# Shaping a nanobody against an AraC-like DNA-binding protein

How does a binder grip a surface where helices meet loops, and where greasy side chains lie beside charged groups and exposed backbone? It must cover the nonpolar parts while giving partners to the polar groups it buries. Here the target is an AraC-like DNA-binding protein from Alcaligenaceae, and the binder is a nanobody (VHH).

Target sequence: MLGQPHNYREALLHNAPTPQPAYITRAQDYIAEHCGQPITINDIAAHAAISVRSLHAGFQHYHGTTPMAYLKLVRLQRVREELLRARASNTQTSVTQVALDWGFSHFGHFSNAYRRQFNELPSQTLRG

Starting nanobody: EVQLVESGGGLVQPGGSLRLSCAASGRTFSLGATGWFRQAPGQEREFVALIIFDDDSTDYSDSAKGRFTISRDNAKNTVYLQMNSLKPEDTGVYFCAARTKRNLKLGYWGQGTQVTVSS

This is the structural model for those sequences.
């Protein structure tokens, strides 16, 4: 396994996401890199070098979701990371400010989505 | 390179109104949104209102909805918060904050203006 690149990669990927077309990977990488910016579906599709329609079809087929729902998930993860950093450093911050910094303007909807994803409230993440 | 200055705070009786202003100077052409936050003593800063400059869409906290209106004057580089039907729980320091068109993070903050709702 470890002595061969192909076998080594395949062994590592046994616990990794299902293989997918390159345009899906390009879209996910773009989202991960630019999630702090007000990117649109057109921006994502252009970077992935595919139509918006095909991008939606691909995300639905391979992940059961939409590209913009995936962006939302990535942003929720970044909110959580920032809240954990603030807790660890005892930095003064607020959940609503961090949520807005990552594009969540409807706090009730954000809080519900956060709890669904992480099984705790954002305030619990920040305060413990 | 953006500076924000709030004004319009003061003492007002319950049920009264105030209009806050957030004047922006510097590289204001780069701004994409401005919002208002408030902080009462012993509490964390909370969101009040947001206006997004590309389509003038707005959003409000539950406590502000129906009572407060955010608006802007492009020519004056100023964002306003009209606060009506004020309550004692609206008391606090009000901050405006802005972000560029390229960043979701609110990177520019004013110094704050005090709003006190009391008899």
């Amino acid at each position: 396994m470890l002595g061969q690149p192909h076998n080594y990669r395949e062994a590592l990927l046994h616990n990794a996401p299902t293989p997918q077309p390159a345009y899906i990977t390009r879209a996910q990488d773009y989202i991960a890199e630019h999630c702090g910016q007000p990117i649109t579906i057109n921006d994502i599709a252009a970077h992935a070098a595919i139509s918006v329609r095909s991008l939606h079809a691909g995300f639905q087929h391979y992940h059961g979701t939409t590209p913009m729902a995936y962006l939302k998930l990535v942003r929720l993860q970044r909110v959580r990371e920032e809240l954990l950093r603030a807790r660890a450093s005892n930095t003064q911050t607020s959940v609503t400010q961090v949520a807005l910094d990552w594009g969540f303007s409807h706090f009730g909807h954000f809080s519900n989505a956060y709890r669904r994803q992480f099984n705790e409230l954002p305030s619990q993440t920040l305060r413990g | 390179e953006v500076q924000l200055v709030e004004s319009g705070g003061g003492l007002v009786q319950p049920g009264g109104s105030l209009r806050l202003s957030c004047a922006a100077s510097g590289r204001t052409f780069s701004l994409g949104a401005t919002g208002w936050f408030r902080q009462a003593p012993g509490q964390e800063r909370e969101f009040v209102a947001l206006i997004i400059f590309d389509d003038d869409s707005t959003d409000y906290s539950d406590s502000a909805k129906g009572r407060f209106t955010i608006s802007r004057d492009n020519a004056k580089n100023t964002v306003y918060l009209q606060m009506n039907s004020l309550k004692p729980e609206d008391t606090g320091v009000y901050f405006c904050a802005a972000r560029t068109k390229r960043n979701l993070k609110l990177g520019y903050w004013g110094q704050g203006t005090q709003v006190t709702v009391s008899s």

All structures and outcomes here are computed, and none has been checked by experiment. Numbering is sequential along each chain rather than by an antibody scheme. Every substitution is in the binder, and each trial is compared with the current lead, initially the starting nanobody.

## Trial 1: R99->A

Q: R99 in CDR3 grazes target L100. Which binds more strongly, R99->A or the current lead?

A: The lead, by a wide predicted margin. The variant has no reliable pose. With so little direct contact, arginine may matter by supporting the loop's shape.

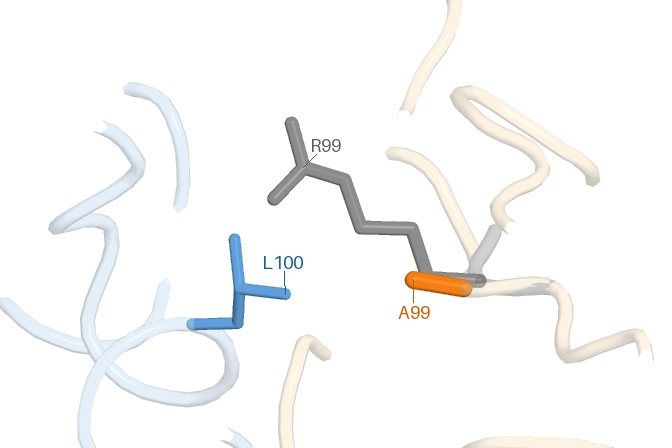
R99->A overlaid on the lead's pose near target L100, with the old side chain gray, the new one orange and target residues blue. Each close-up shows one of several predicted models, with close polar atoms joined by dashes; the text goes by what most predictions agree on, which may be fewer bonds.

## Trial 2: D59->G and L104->E

Q: D59 in CDR2 lies against target S105 and hydrogen-bonds to H106. L104 in CDR3 covers target G36, Q37, P38, W102 and G103, with a backbone hydrogen bond to G36. What do D59->G and L104->E do to the complex?

A: They are predicted to weaken it greatly, leaving no dependable pose. Burying glutamate against proline and tryptophan could be costly, but the glycine may share the blame.

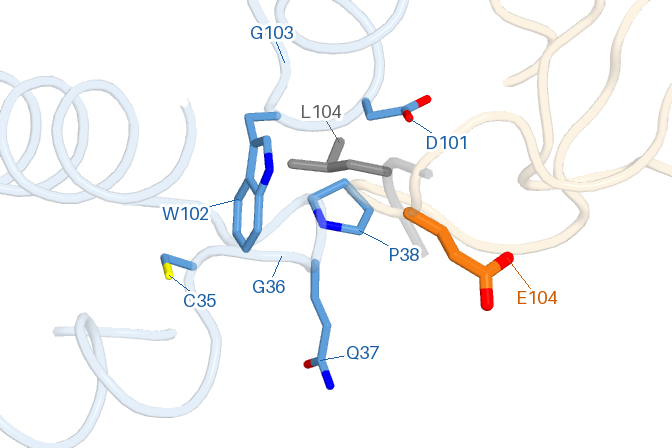
L104->E overlaid on the lead's pose near target G36, P38 and W102.

## Trial 3: N103->R

Q: N103 in CDR3 brushes target G36 and P38. Should we worry that N103->R will wreck binding?

A: No, it is predicted to enhance binding, and this becomes the current lead. Arginine makes the same light contacts, and binder D59 loses its bond to target H106, so the contacts do not explain the gain.

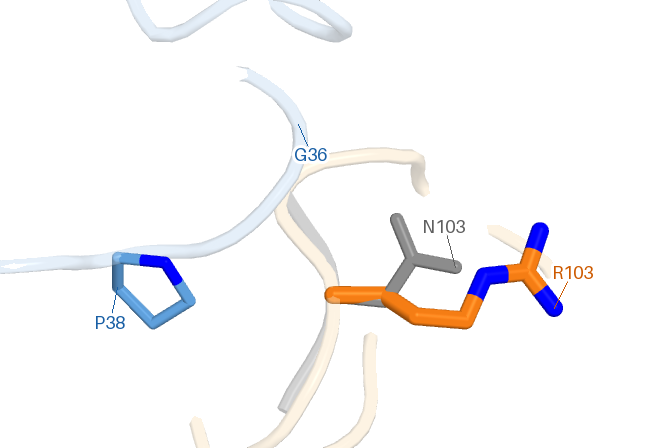
N103->R beside target G36 and P38.

## Trial 4: R99->K and L106->T

Q: R99 skims target L100. L106 in CDR3 rests on that residue and hydrogen-bonds through its backbone to target D101. Could R99->K with L106->T boost affinity?

A: No, predicted affinity falls sharply, and no convincing pose emerges. Lysine keeps the charge but lacks arginine's flat head, while threonine is shorter and more polar than leucine. Either could be responsible.

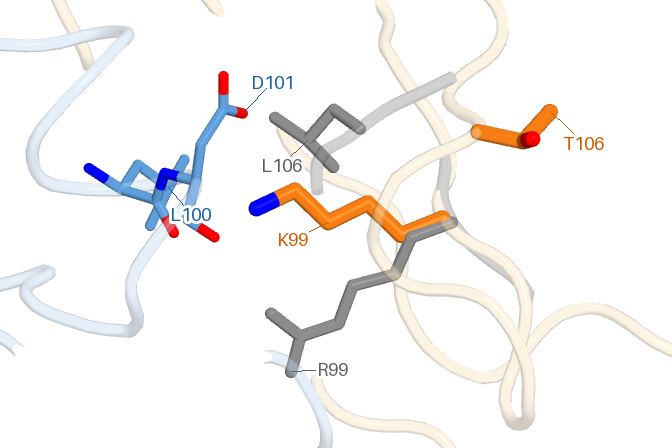
R99->K and L106->T overlaid on the lead's pose near target L100 and D101.

## Trial 5: L50->D and R102->G

Q: L50 in CDR2 lightly touches target L100 and S105, and R102 in CDR3 grazes target Q37 and P38. How would you describe the impact of L50->D with R102->G?

A: Strongly negative in the prediction, with no trustworthy pose. Aspartate brings charge to a greasy spot and glycine may loosen CDR3, but their effects cannot be separated.

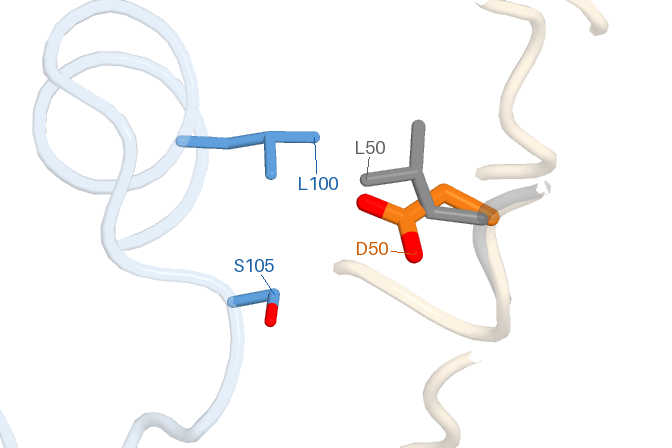
L50->D overlaid on the lead's pose near target L100 and S105.

## Trial 6: L104->Y

Q: L104 spans target G36, Q37, P38, W102 and G103. Which binds more strongly, L104->Y or the current lead?

A: The variant is predicted to be stronger and becomes the lead. Tyrosine keeps those contacts and the backbone bond to G36, and also reaches target R75 and D101. Its broad ring and polar tip probably suit this mixed patch.

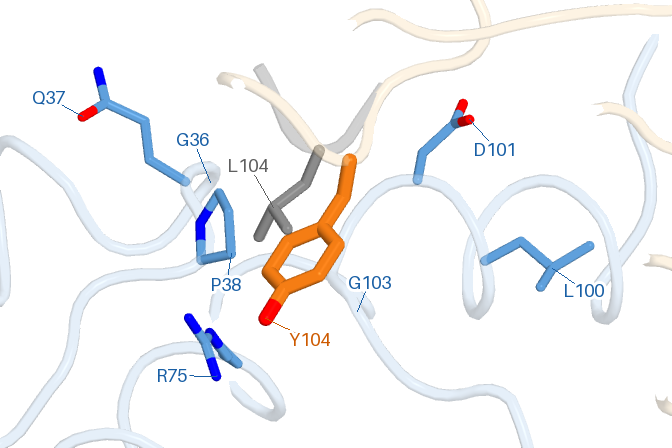
L104->Y among target G36, Q37, P38, R75 and D101.

## Trial 7: R99->Y

Q: R99 still has only a glancing contact with target L100. What does R99->Y do to the complex?

A: It greatly weakens predicted binding, and no reliable pose is found. Alanine, tyrosine and lysine (in a pair) have all fared badly, suggesting a need for arginine's particular shape and hydrogen bonding.

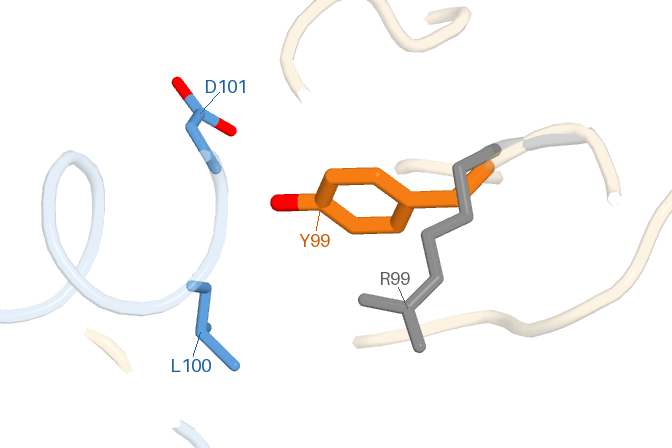
R99->Y overlaid on the lead's pose near target L100 and D101.

## Trial 8: L106->V

Q: The backbone of L106 hydrogen-bonds to target D101. Is L106->V cause for concern?

A: Yes, binding is predicted to worsen greatly. Valine loses the bond and only just reaches D101. Branching next to the backbone, which threonine shares, may shift the loop out of position.

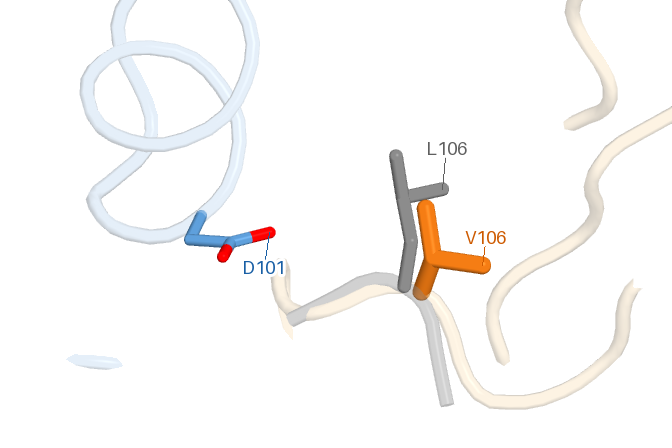
L106->V beside target D101.

## Trial 9: L50->V

Q: L50 sits at the edge of target L100. Could L50->V raise affinity?

A: No, predicted affinity drops. Valine packs more closely on L100, and binder I52 and D59 gain contacts with target S105 and F107, respectively. However, framework F37 leaves target L100, and framework R45 and F47 lose backbone bonds to target S94 and T96. The shorter side chain may tilt the binder.

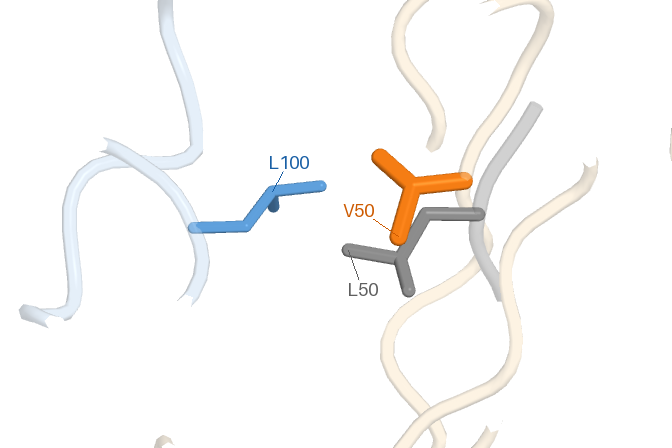
L50->V beside target L100.

## Trial 10: R102->Q

Q: R102 brushes target Q37 and P38. What is the impact of R102->Q?

A: Negligible, according to the prediction, so the lead stays. Glutamine touches the same residues lightly, and binder D59 gains a hydrogen bond to target S105. Positive charge seems unnecessary at position 102.

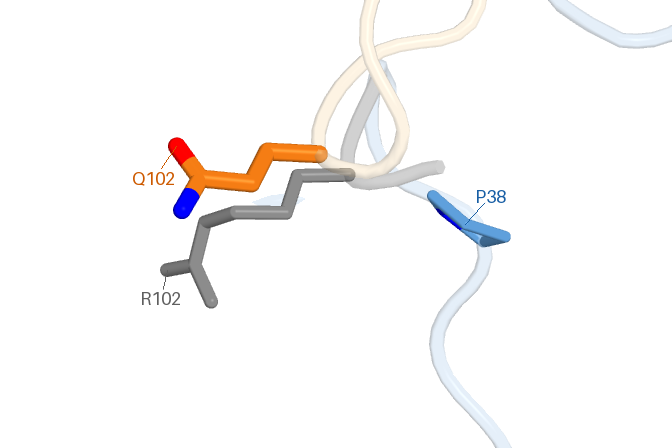
R102->Q beside target P38.

## Trial 11: R103->W

Q: R103 skims target G36, Q37 and P38. How does R103->W rank against the current lead?

A: The lead is predicted to bind far more strongly, and the variant finds no convincing pose. A bulky, rigid ring may fit poorly where polar arginine and asparagine are accepted.

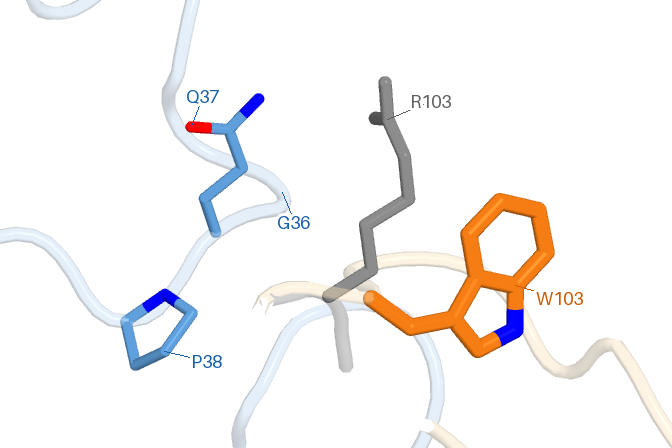
R103->W overlaid on the lead's pose near target G36, Q37 and P38.

## Trial 12: L50->A

Q: L50 makes slight contact with target L100. What does L50->A do to the complex?

A: The modelled complex is much weaker, with no dependable pose. Valine hurts and alanine hurts more, so leucine's bulk probably supports the binding face.

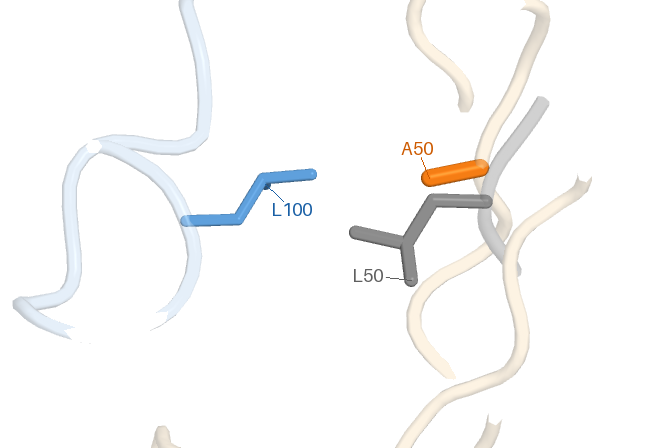
L50->A beside target L100.

## Trial 13: L50->V and R103->G

Q: L50 grazes target L100, and R103 grazes target G36, Q37 and P38. Should we worry about combining L50->V and R103->G?

A: Yes, predicted binding is far worse. Valine again presses on L100, glycine keeps the light contacts, and binder Y104 gains a hydrogen bond to target R75. The drop exceeds that for valine alone, so glycine probably adds harm, perhaps by loosening the loop.

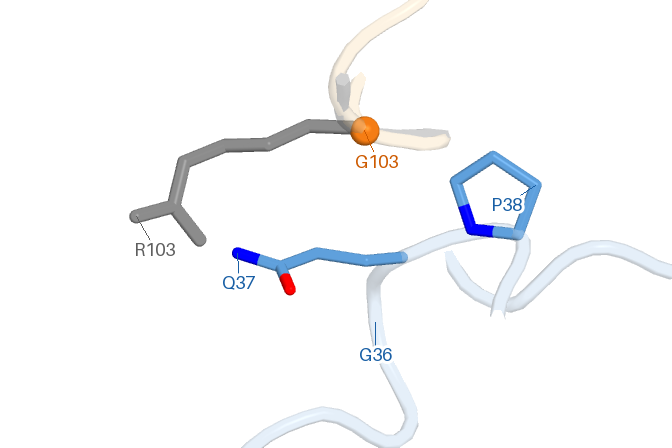
R103->G beside target G36, Q37 and P38.

## Trial 14: A33->G and I52->Y

Q: Neither A33 in CDR1 nor I52 in CDR2 touches the target consistently. Could A33->G with I52->Y boost affinity?

A: Yes, predicted affinity rises, and both join the current lead. Glycine makes no steady contact, tyrosine brushes target S105, and binder Y104 hydrogen-bonds to target R75. Glycine might make room for the ring, but neither substitution is tested alone.

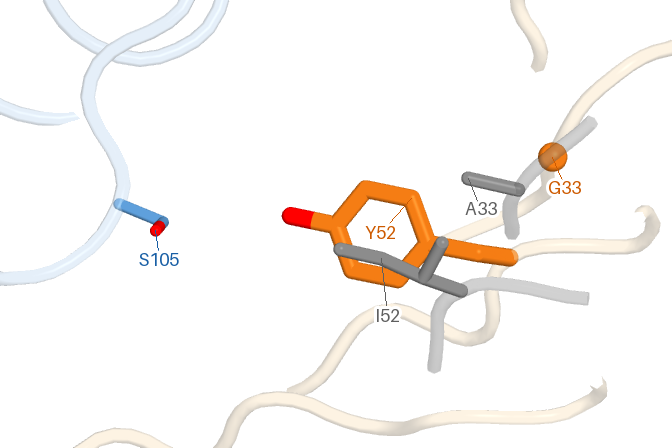
A33->G and I52->Y with target S105.

## Trial 15: R103->N

Q: R103 still lightly touches target G36, Q37 and P38. How would you describe the impact of R103->N?

A: It is predicted to be negligible, and the lead keeps arginine. Asparagine makes the same contacts, though binder Y104 loses its bond to target R75. Arginine's earlier advantage seems to depend on the surrounding sequence.

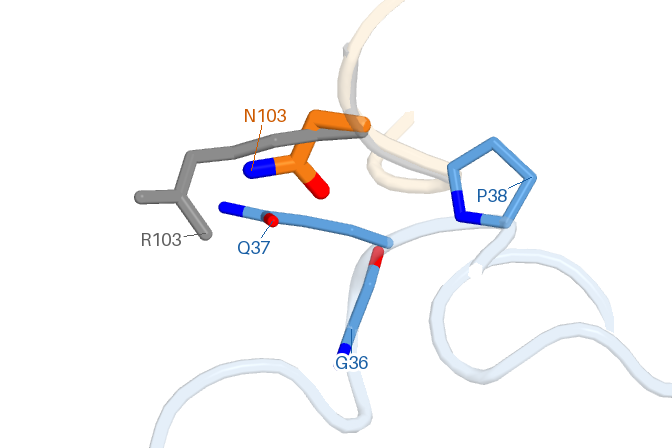
R103->N beside target G36, Q37 and P38.

## Trial 16: K105->H

Q: K105 in CDR3 lies against target D101 and forms a salt bridge with it. Which binds more strongly, K105->H or the current lead?

A: The lead, by prediction. Histidine still touches D101 but replaces the salt bridge with a hydrogen bond. Being mostly uncharged, it is probably a poorer partner for aspartate.

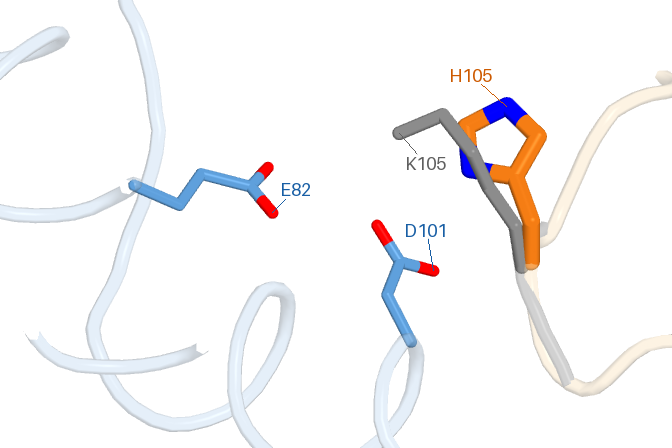
K105->H near target E82 and D101.

## Trial 17: D59->L

Q: D59 now only grazes target S105. What does D59->L do to the complex?

A: It is predicted to strengthen it, and the variant becomes the lead. Leucine packs against target S105 and F107, and a nonpolar side chain likely suits that phenyl ring better than a carboxylate. The gain comes despite binder Y104 losing its hydrogen bond to target R75.

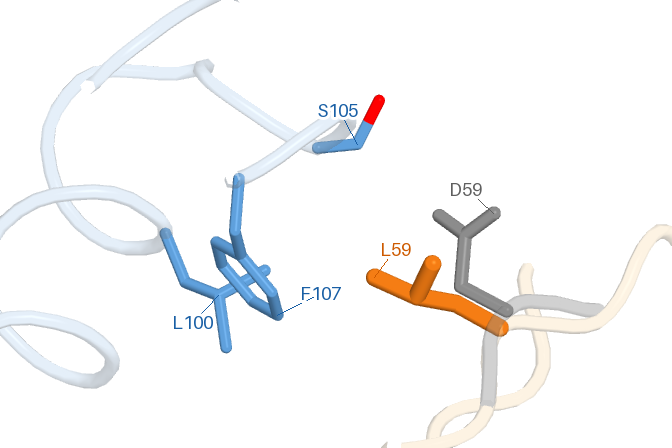
D59->L near target L100, S105 and F107.

## Trial 18: L59->D and Y104->L

Q: L59 rests on target S105 and F107, while Y104 covers target G36 to P38, R75 and D101 to G103. Might L59->D with Y104->L wreck binding?

A: Yes, binding is predicted to be far worse, and the lead stays. Aspartate hydrogen-bonds to S105 but leaves F107. Leucine keeps the backbone bond to G36 but loses R75, D101 and G103. Framework Q39 also loses its bond to target Q92. Each substitution undoes an earlier gain, so both probably contribute.

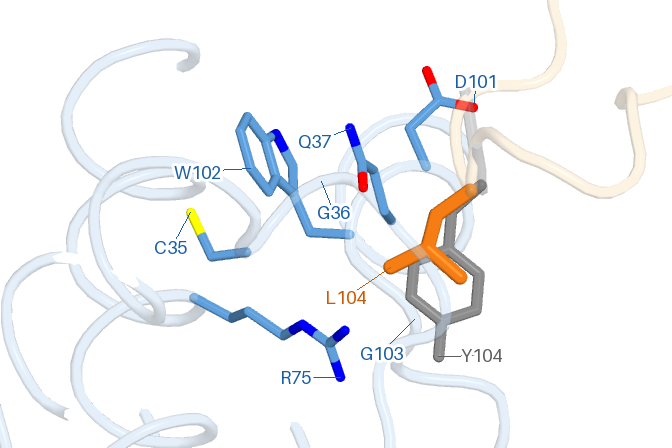
Y104->L among target G36, R75, D101, W102 and G103.

## The resulting design

The best design comes from trial 17 and carries A33->G, I52->Y, D59->L, N103->R and L104->Y. Its modelled interface is confident, and it is predicted to bind far better than the starting nanobody.

Final sequence: EVQLVESGGGLVQPGGSLRLSCAASGRTFSLGGTGWFRQAPGQEREFVALIYFDDDSTLYSDSAKGRFTISRDNAKNTVYLQMNSLKPEDTGVYFCAARTKRRYKLGYWGQGTQVTVSS

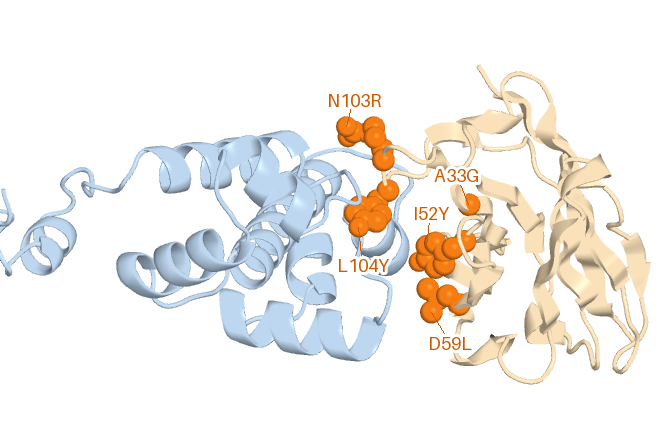
The final complex, with the target pale blue, the binder pale orange and the changed side chains as orange spheres.

## What this target wants

The predictions favor a CDR3 with tyrosine at 104 spanning the patch between target G36 and W102, lysine at 105 pairing with target D101, and leucine at 106 with its backbone bonded to that same aspartate. In CDR2, they favor leucine at 59 against target F107, and tyrosine at 52 together with CDR1 glycine at 33.

The framework supplies the rest of the modelled interface. Binder F37 and W109 lie on target Q97, and binder F47 on target L100 and F107, while binder Q39 and the R45 backbone hydrogen-bond to target Q92 and S94, respectively.

Light contact does not make a position free to change: the predictions favor keeping binder R99 and L50. Position 102 accepts arginine or glutamine, and 103 accepts arginine or asparagine. They disfavor shrinking 50, valine at 106, histidine at 105, and tryptophan or probably glycine at 103. Acidic residues at 50 and 104 also look risky, though each is tried only in a pair.